# Fitting a minibinder to a winged helix-turn-helix regulator

An arginine on one of the target's strands is the landmark of this site, offering both a positive charge and a long flank to lean on. Nearby lie a serine-rich helical stretch, another arginine and a loop containing proline. The target is a winged helix-turn-helix transcriptional regulator from Reyranella sp., and the binder has 91 residues. Nothing here has been made or tested: structures and binding outcomes alike are computed.

Target sequence: MKETKMALELNDDDKVSLDGLIRTVMTVRETDPEMPAQTLYALLEIVKNPGITMIELQNKLNMSSAGTSRVVSRLSQIEKPNVPGLDFVLRSENLMDRRNKIVQPTPKGLAFVRKLLRKL

Starting binder: DSEEDLEWYEQFIEDNIDTLIQLREKFRDGNPSAEEVESAISGLEEGLEEIEELAEEVENPEIKRQLRALAVQYRKYIRKYKRLLRRIRSS

Predicted complex (target, then binder):
């Protein structure tokens, strides 16, 4: 019997490369099984750009100021009153513009992203 | 409510006010698409739900008053942008 031709499959090299992405996703899920994709994206941008302003981050995320603040709060020490966050980032004063705070990784957040990089 | 909680609420209120200011500026000077306006309305409705929940939970009467005032402003902007959306779809 003849096999039908294949239409929708990655080649073997792409499948091997995909294993790195799978391991990375599994590592994120070990820390926070419900982490939204935009929260992970924000963490990666903050680690890539330590001291990024909230406005700059908002533009990268394509979110409102309030939406960006919720994402950063989940990554911070306190997500909301009586709810701890991940403690991966810290929002602090921007001496140049106190309304536009800056965000930088914590040692814990930096270590977490390094762990992700090792899984690739 | 601790001093850290008060600081958290103040930051939350500031961020939500900034959202309204940014939307006003964005839509005043631009020609937003229906999709952009729909996204803004959805974000404001989500934000309003959160603001109302926090207003119910907070004990500090001044913070509660500020959250309730913010909710009123959110409702105004939601109505304003729903009217804008109808105008865009009518064009």
């Amino acid at each position: 019997m003849k096999e039908t031709k294949m239409a929708l499959e990655l080649n073997d090299d792409d499948k091997v490369s995909l294993d790195g992405l799978i391991r990375t996703v599994m590592t994120v899920r070990e820390t926070d099984p419900e982490m939204p994709a935009q929260t992970l994206y924000a963490l990666l941008e903050i680690v890539k750009n330590p001291g990024i302003t909230m406005i700059e981050l908002q533009n990268k995320l394509n979110m409102s100021s309030a939406g960006t603040s919720r994402v950063v709060s989940r990554l911070s020490q306190i997500e909301k009153p009586n709810v701890p966050g991940l403690d991966f980032v810290l929002r602090s004063e921007n001496l140049m513009d106190r309304r536009n705070k800056i965000v930088q990784p914590t040692p814990k957040g930096l270590a977490f992203v390094r762990k992700l990089l090792r899984k690739l | 409510d601790s001093e850290e909680d008060l600081e958290w609420y103040e930051q939350f209120i500031e961020d939500n006010i900034d959202t309204l200011i940014q939307l006003r500026e964005k839509f005043r000077d631009g020609n937003p698409s229906a999709e952009e306006v729909e996204s803004a309305i959805s974000g404001l409705e989500e934000g309003l739900e959160e603001i109302e929940e926090l207003a119910e939970e907070v004990e500090n009467p001044e913070i509660k008053r500020q959250l309730r005032a913010l909710a009123v402003q959110y409702r105004k902007y939601i109505r304003k942008y729903k009217r804008l959306l109808r105008r865009i779809r009518s064009s």

Initially, the binder's first helix supplies most of the interface. Its D5, W8 and Y9 gather around the target's P81, while Q11 and D15 meet the target's R91. Further along, binder T19 and Q22 reach the target's S64 to A66 stretch and Q58. From the second helix, binder E50 pairs with the target's R70.

Each step mutates the parent, meaning the best design so far.

## The strands around target R91

Step 1 changes Q to N at position 11, and modeling suggests the binder gains affinity. Glutamine rests against the target's R91. Asparagine, one methylene shorter, keeps that contact and adds a hydrogen bond to the target's K101, so the shorter reach probably places the amide better. Binder D15 and Q22 also pick up contacts with target S65, although D5 slips off target P81. This becomes the parent.

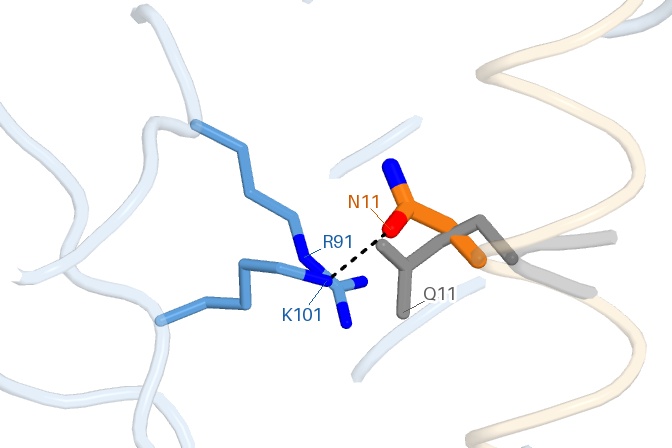
Q to N at binder position 11 beside target R91 and K101, with the old side chain gray, the new one orange and target residues blue. The close-ups each come from a single predicted structure, whose polar contacts are dashed; some don't hold up in repeat predictions, and the text doesn't count them.

Step 2 combines N to M at position 11 with D to E at position 29. Per the model, binding moves downward. Methionine still lies against target R91, but it has no amide to offer K101, and the new contacts with target S65 disappear too. Binder position 29 has no steady target contact either way, which makes position 11 the likelier cause, though it isn't isolated. The parent stays.

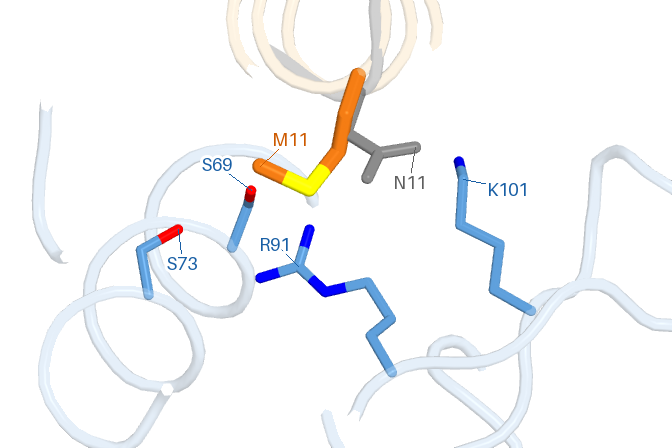
N to M at position 11, with target S69, S73, R91 and K101.

In step 3, you put in N to W at position 11, D to K at position 15 and E to S at position 50, and predicted affinity falls sharply. The model finds no reliable placement for this variant. In the parent, binder D15 hydrogen-bonds to target S69 and pairs with R91, while binder E50 pairs with target R70. Removing both acids, putting a positive charge near an arginine and replacing a small amide with a bulky ring could each hurt. None is kept.

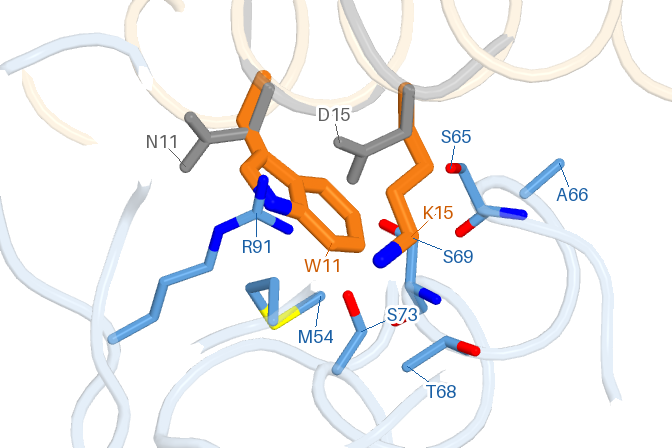
D to K at position 15 and N to W at position 11, laid onto the parent's pose near target S65, S69 and R91.

## The helical patch at target Q58 and S65

Step 4 changes Q to K at position 22, and the modeled binder loses a great deal of affinity. The parent's glutamine hydrogen-bonds to target Q58 and S65, whereas the lysine variant has no dependable bound arrangement. An amide can both donate and accept hydrogen bonds. Lysine only donates, and its extra length and charge may suit this neutral patch less well. Q22 stays.

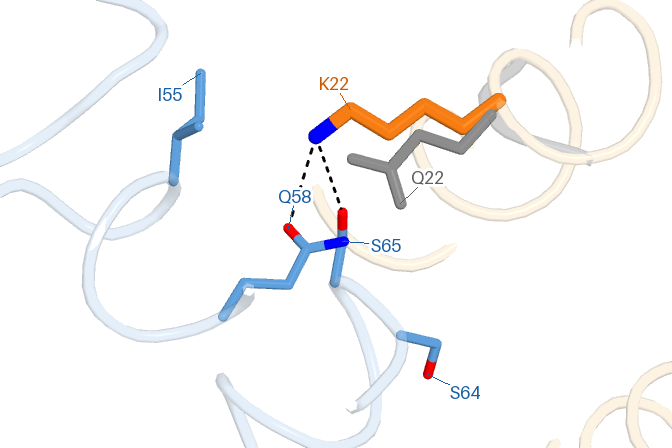
Q to K at position 22, with target I55, Q58, S64 and S65.

Step 5 makes D to N at position 5, D to E at position 18 and, again, Q to K at position 22. Computed binding moves down relative to the parent, though less steeply than with lysine alone. This time binder K22 hydrogen-bonds to target Q58, but not S65. Binder D18 only grazes target S65, while the longer E18 rests on it and forms a salt bridge with target R99. Position 5 remains at the fringe of the target's loop. The new bridge may offset some of the lysine's cost, but the set is dropped.

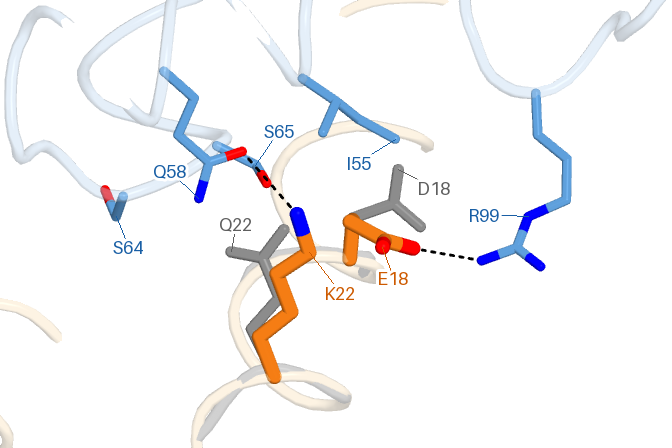
Q to K at position 22 and D to E at position 18, near target Q58, S65 and R99.

## The middle of the binder's first helix

Step 6 brings N to W at position 11, D to Y at position 15 and T to Y at position 19. With these in, expected affinity plunges, and no convincing complex emerges. The original residues follow one face of the binder helix, bonding to the target's K101, S69, R91 and the backbone of A66. Large aromatics probably cannot reproduce that close polar fit, although the blame can't be divided among them. The parent is unchanged.

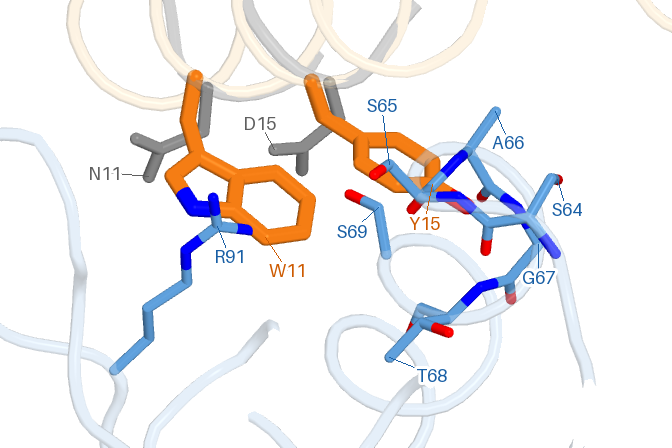
D to Y at position 15 and N to W at position 11, overlaid on the parent's pose by target S65, S69 and R91.

## The flanks at target R70 and E93

Step 7 pairs E to R at position 7 with G to D at position 47, and modeling indicates a gain in affinity. Neither original residue has a steady hold on the target. Now binder R7 forms a salt bridge with target E93, and D47 joins E50 on the second helix in pairing with target R70. Both mutations put an opposite charge beside a target charge, so either or both may be responsible. Binder D15 and Q22 give up their contacts with target S65, but both mutations carry forward.

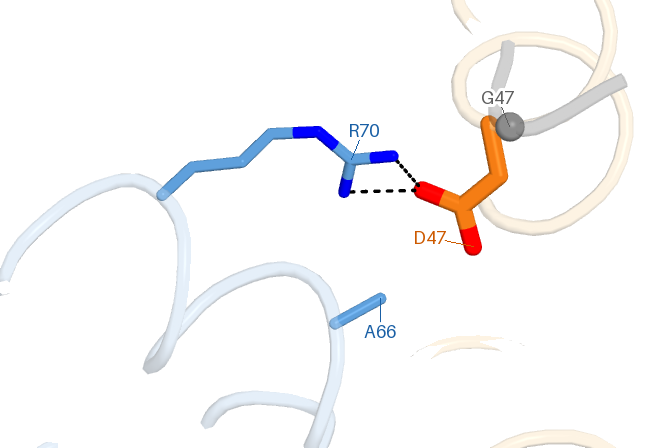
G to D at position 47, with target A66 and R70.

## Around target A66

Step 8 is T to F at position 19, and the model has binding moving downward. Threonine hydrogen-bonds to the backbone of target A66. Phenylalanine has no hydroxyl and instead lies against target Q58 and S65. The binder shifts, gaining contacts through D5, W8 and F12 but losing the links from Q22 to target Q58 and from D47 to target R70. Accommodating the ring seems to cost more than it returns, and T19 stays.

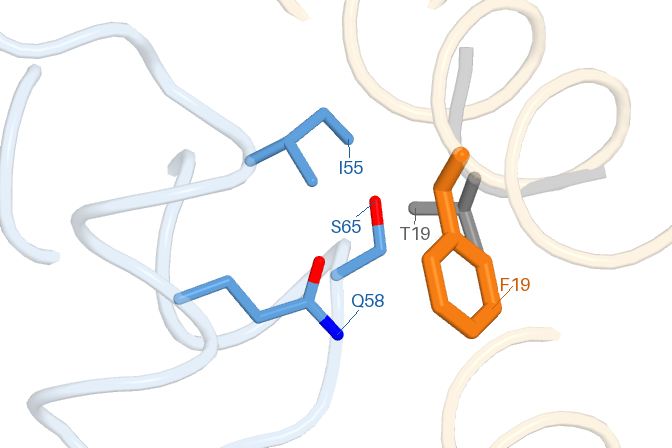
T to F at position 19 near target I55, Q58 and S65, with the old binder laid onto the new pose.

In step 9, you swap N to T at position 16, and predicted affinity drops. In the current parent, the asparagine hydrogen-bonds to target R70. Threonine sits against target A66 instead, presumably because its short, branched side chain cannot reach the arginine in the same way. A new bond from binder W8 to target S73 doesn't make up the difference, so N16 remains.

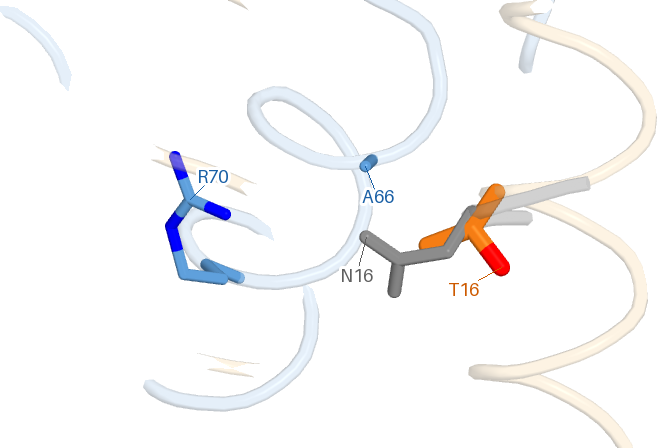
N to T at position 16, with target A66 and R70.

## The polar surface from target R98 to Q58

Step 10 makes N to H at position 11, D to E at position 15 and N to D at position 16. Modeling points to a large loss of affinity. In this parent, binder N11 hydrogen-bonds to target E93, R98 and K101, and of those bonds histidine keeps only the one to K101. Binder E15 has the same charge as aspartate, yet loses the salt bridges to target R91 and R98 and the hydrogen bond to S69. Binder D16 does gain a salt bridge with target R70. The lost bonds suggest that geometry matters as much as charge here, and the set is discarded.

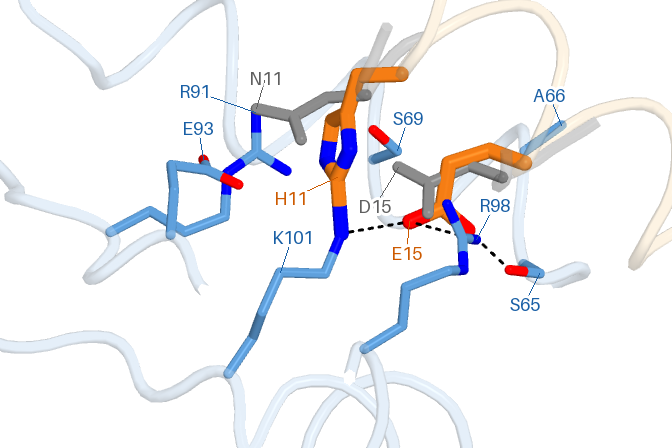
D to E at position 15 and N to H at position 11, among target S69, R91, E93, R98 and K101.

Step 11 joins Q to D at position 22 with L to I at position 23, and computed binding moves far downward. The aspartate loses glutamine's hydrogen bond to target Q58 and merely brushes target I55. Binder position 23 makes no steady target contact before or after. The missing bond may contribute, but an indirect effect of isoleucine on the helix can't be excluded. Neither is kept.

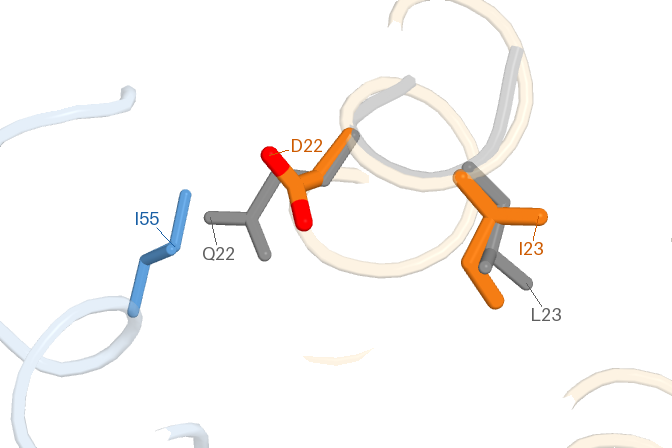
Q to D at position 22 and L to I at position 23 near target I55, with the old binder laid onto the new pose.

For step 12, you introduce D to H at position 15 and D to Y at position 18, and expected affinity falls steeply. The model cannot settle on a bound position. Histidine removes the acid that pairs with target R91 and R98, while tyrosine adds bulk where binder D18 only skims target S65. Either could upset the fit, and the parent stands.

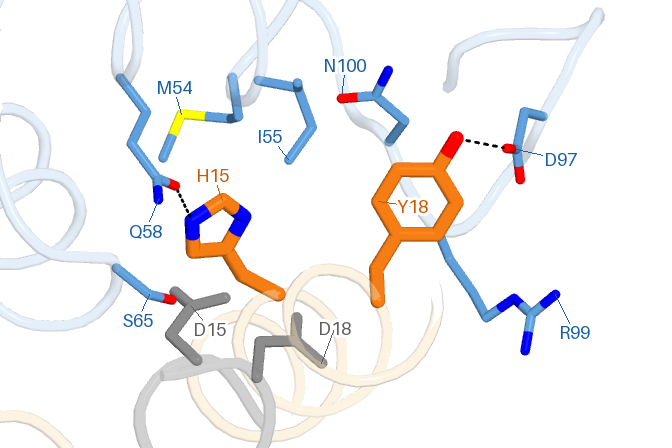
D to H at position 15 and D to Y at position 18, with target residues including Q58, S65, D97 and R99.

Step 13 takes N back to Q at position 11 and changes T to S at position 19. The modeled binder loses much affinity. Glutamine retains contact with target R91 but none of asparagine's hydrogen bonds. Serine bonds to target Q58 instead of the A66 backbone. The binder shifts, and its Q22 and D47 lose their partners, much as in step 8. The result fits the preference for asparagine in step 1, though serine may share the cost. Both mutations are left behind.

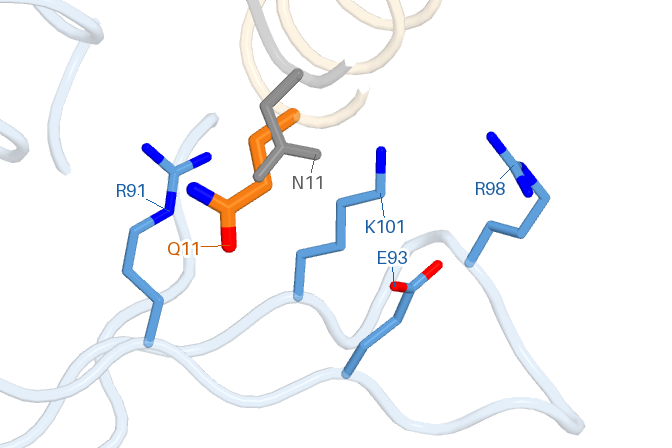
N to Q at position 11, with target R91, E93, R98 and K101.

Step 14 tries D to Y at position 18 alone, and per the model, binding moves a long way down. Tyrosine touches far more of the target than aspartate does, nestling against I55, D97, R99 and N100 and hydrogen-bonding to D97. However, the binder moves, breaking the links from its T19 to target A66, Q22 to target Q58 and D47 to target R70. The ring apparently gains its contacts at the expense of the wider interface. D18 stays.

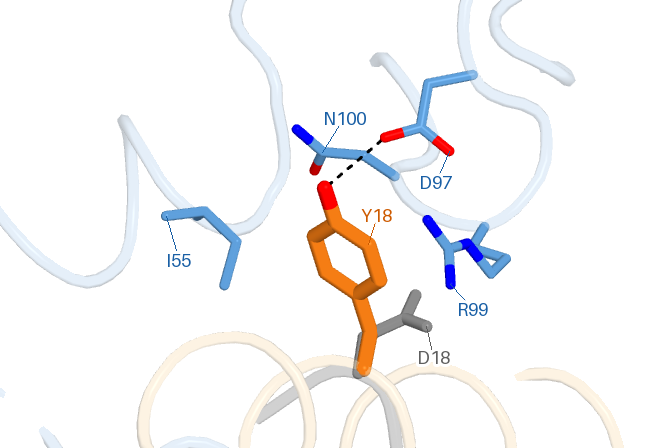
D to Y at position 18 near target I55, D97, R99 and N100, with the old binder laid onto the new pose.

## The two ends of the interface

In step 15, you make D to E at position 1, E to A at position 4 and E to D at position 14, and predicted affinity rises. Position 1 has no steady target contact. Binder A4 largely gives up glutamate's contact with target I78, and D14 loses the salt bridge to target R98, only grazing K101. Those local changes don't explain the gain. Binder W8, however, adds hydrogen bonds to target S73 and the I78 backbone, so the helix may seat better against the loop. No single mutation can be credited, and all three enter the parent.

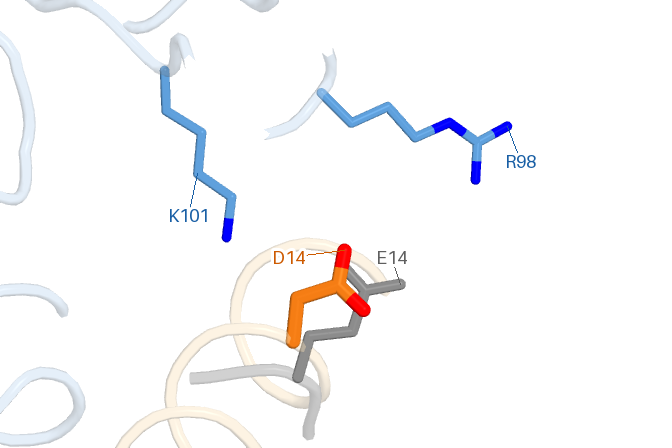
E to D at position 14, with target R98 and K101.

Step 16 combines Q to D at position 22 with I to V at position 41, and modeling suggests a heavy loss of affinity. Here the aspartate keeps the hydrogen bond to target Q58 and adds one to S65, while binder position 41 has no steady target contact. The contacts don't account for the result. Both D22 variants fare poorly, which may reflect a cost of charge in this patch, but each carries another mutation. The parent is retained.

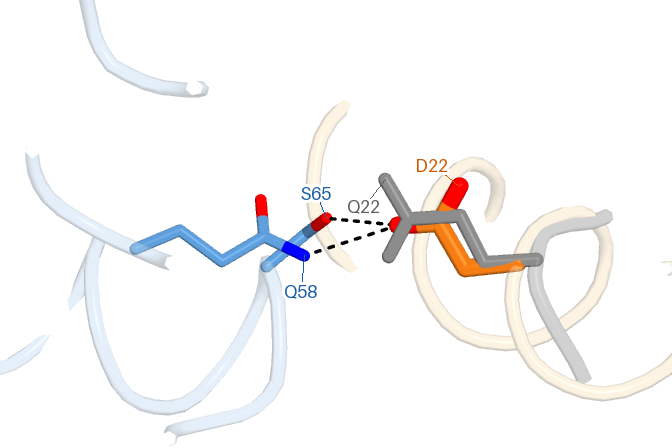
Q to D at position 22, with target Q58 and S65.

## What this target wants from a binder

The best design comes from step 15 and carries the mutations of steps 1, 7 and 15. It is predicted to bind far better than the starting binder, with a confidently modeled interface.

Final binder: ESEADLRWYENFIDDNIDTLIQLREKFRDGNPSAEEVESAISGLEEDLEEIEELAEEVENPEIKRQLRALAVQYRKYIRKYKRLLRRIRSS

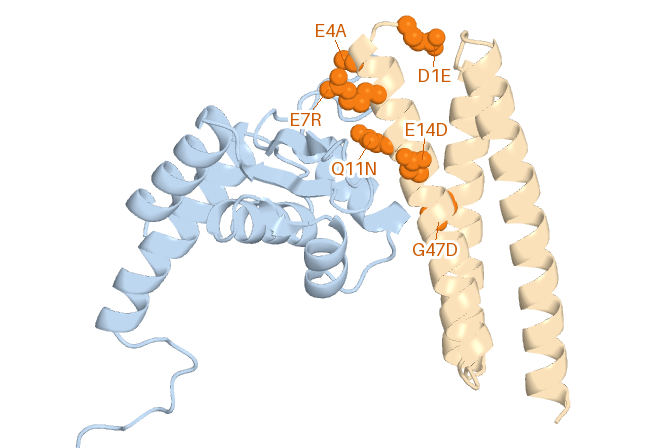
The whole final complex, with the target pale blue, the binder pale orange and side chains that differ from the start as orange spheres.

The predictions favor a compact, polar face on the binder's first helix. Position 11 does best with asparagine, although in the final model it simply rests on target R91. Aspartate at 15 bonds to target S65 and S69 and pairs with R91 and K101, and aspartate at 18 also reaches K101. Asparagine is preferred over threonine at 16. Threonine at 19 holds the target's A66 backbone, and a neutral glutamine at 22 meets target Q58.

At the target's I78 to P81 loop, binder W8 provides a broad ring and hydrogen bonding, with D5 and Y9 against P81. W8 and Y9 are never varied, so their importance is inferred from contacts alone. On the second helix, the model favors acids at 47 and 50 facing target R70. Binder R7 arrives together with D47, but its salt bridge is not among the final contacts.

The predictions argue against aromatics at 18 and 19 and lysine at 22. Combinations that enlarge 11, replace D15 or put aspartate at 22 also fare poorly. Above all, be wary of a new local contact that moves the binder away from target Q58, A66 and R70.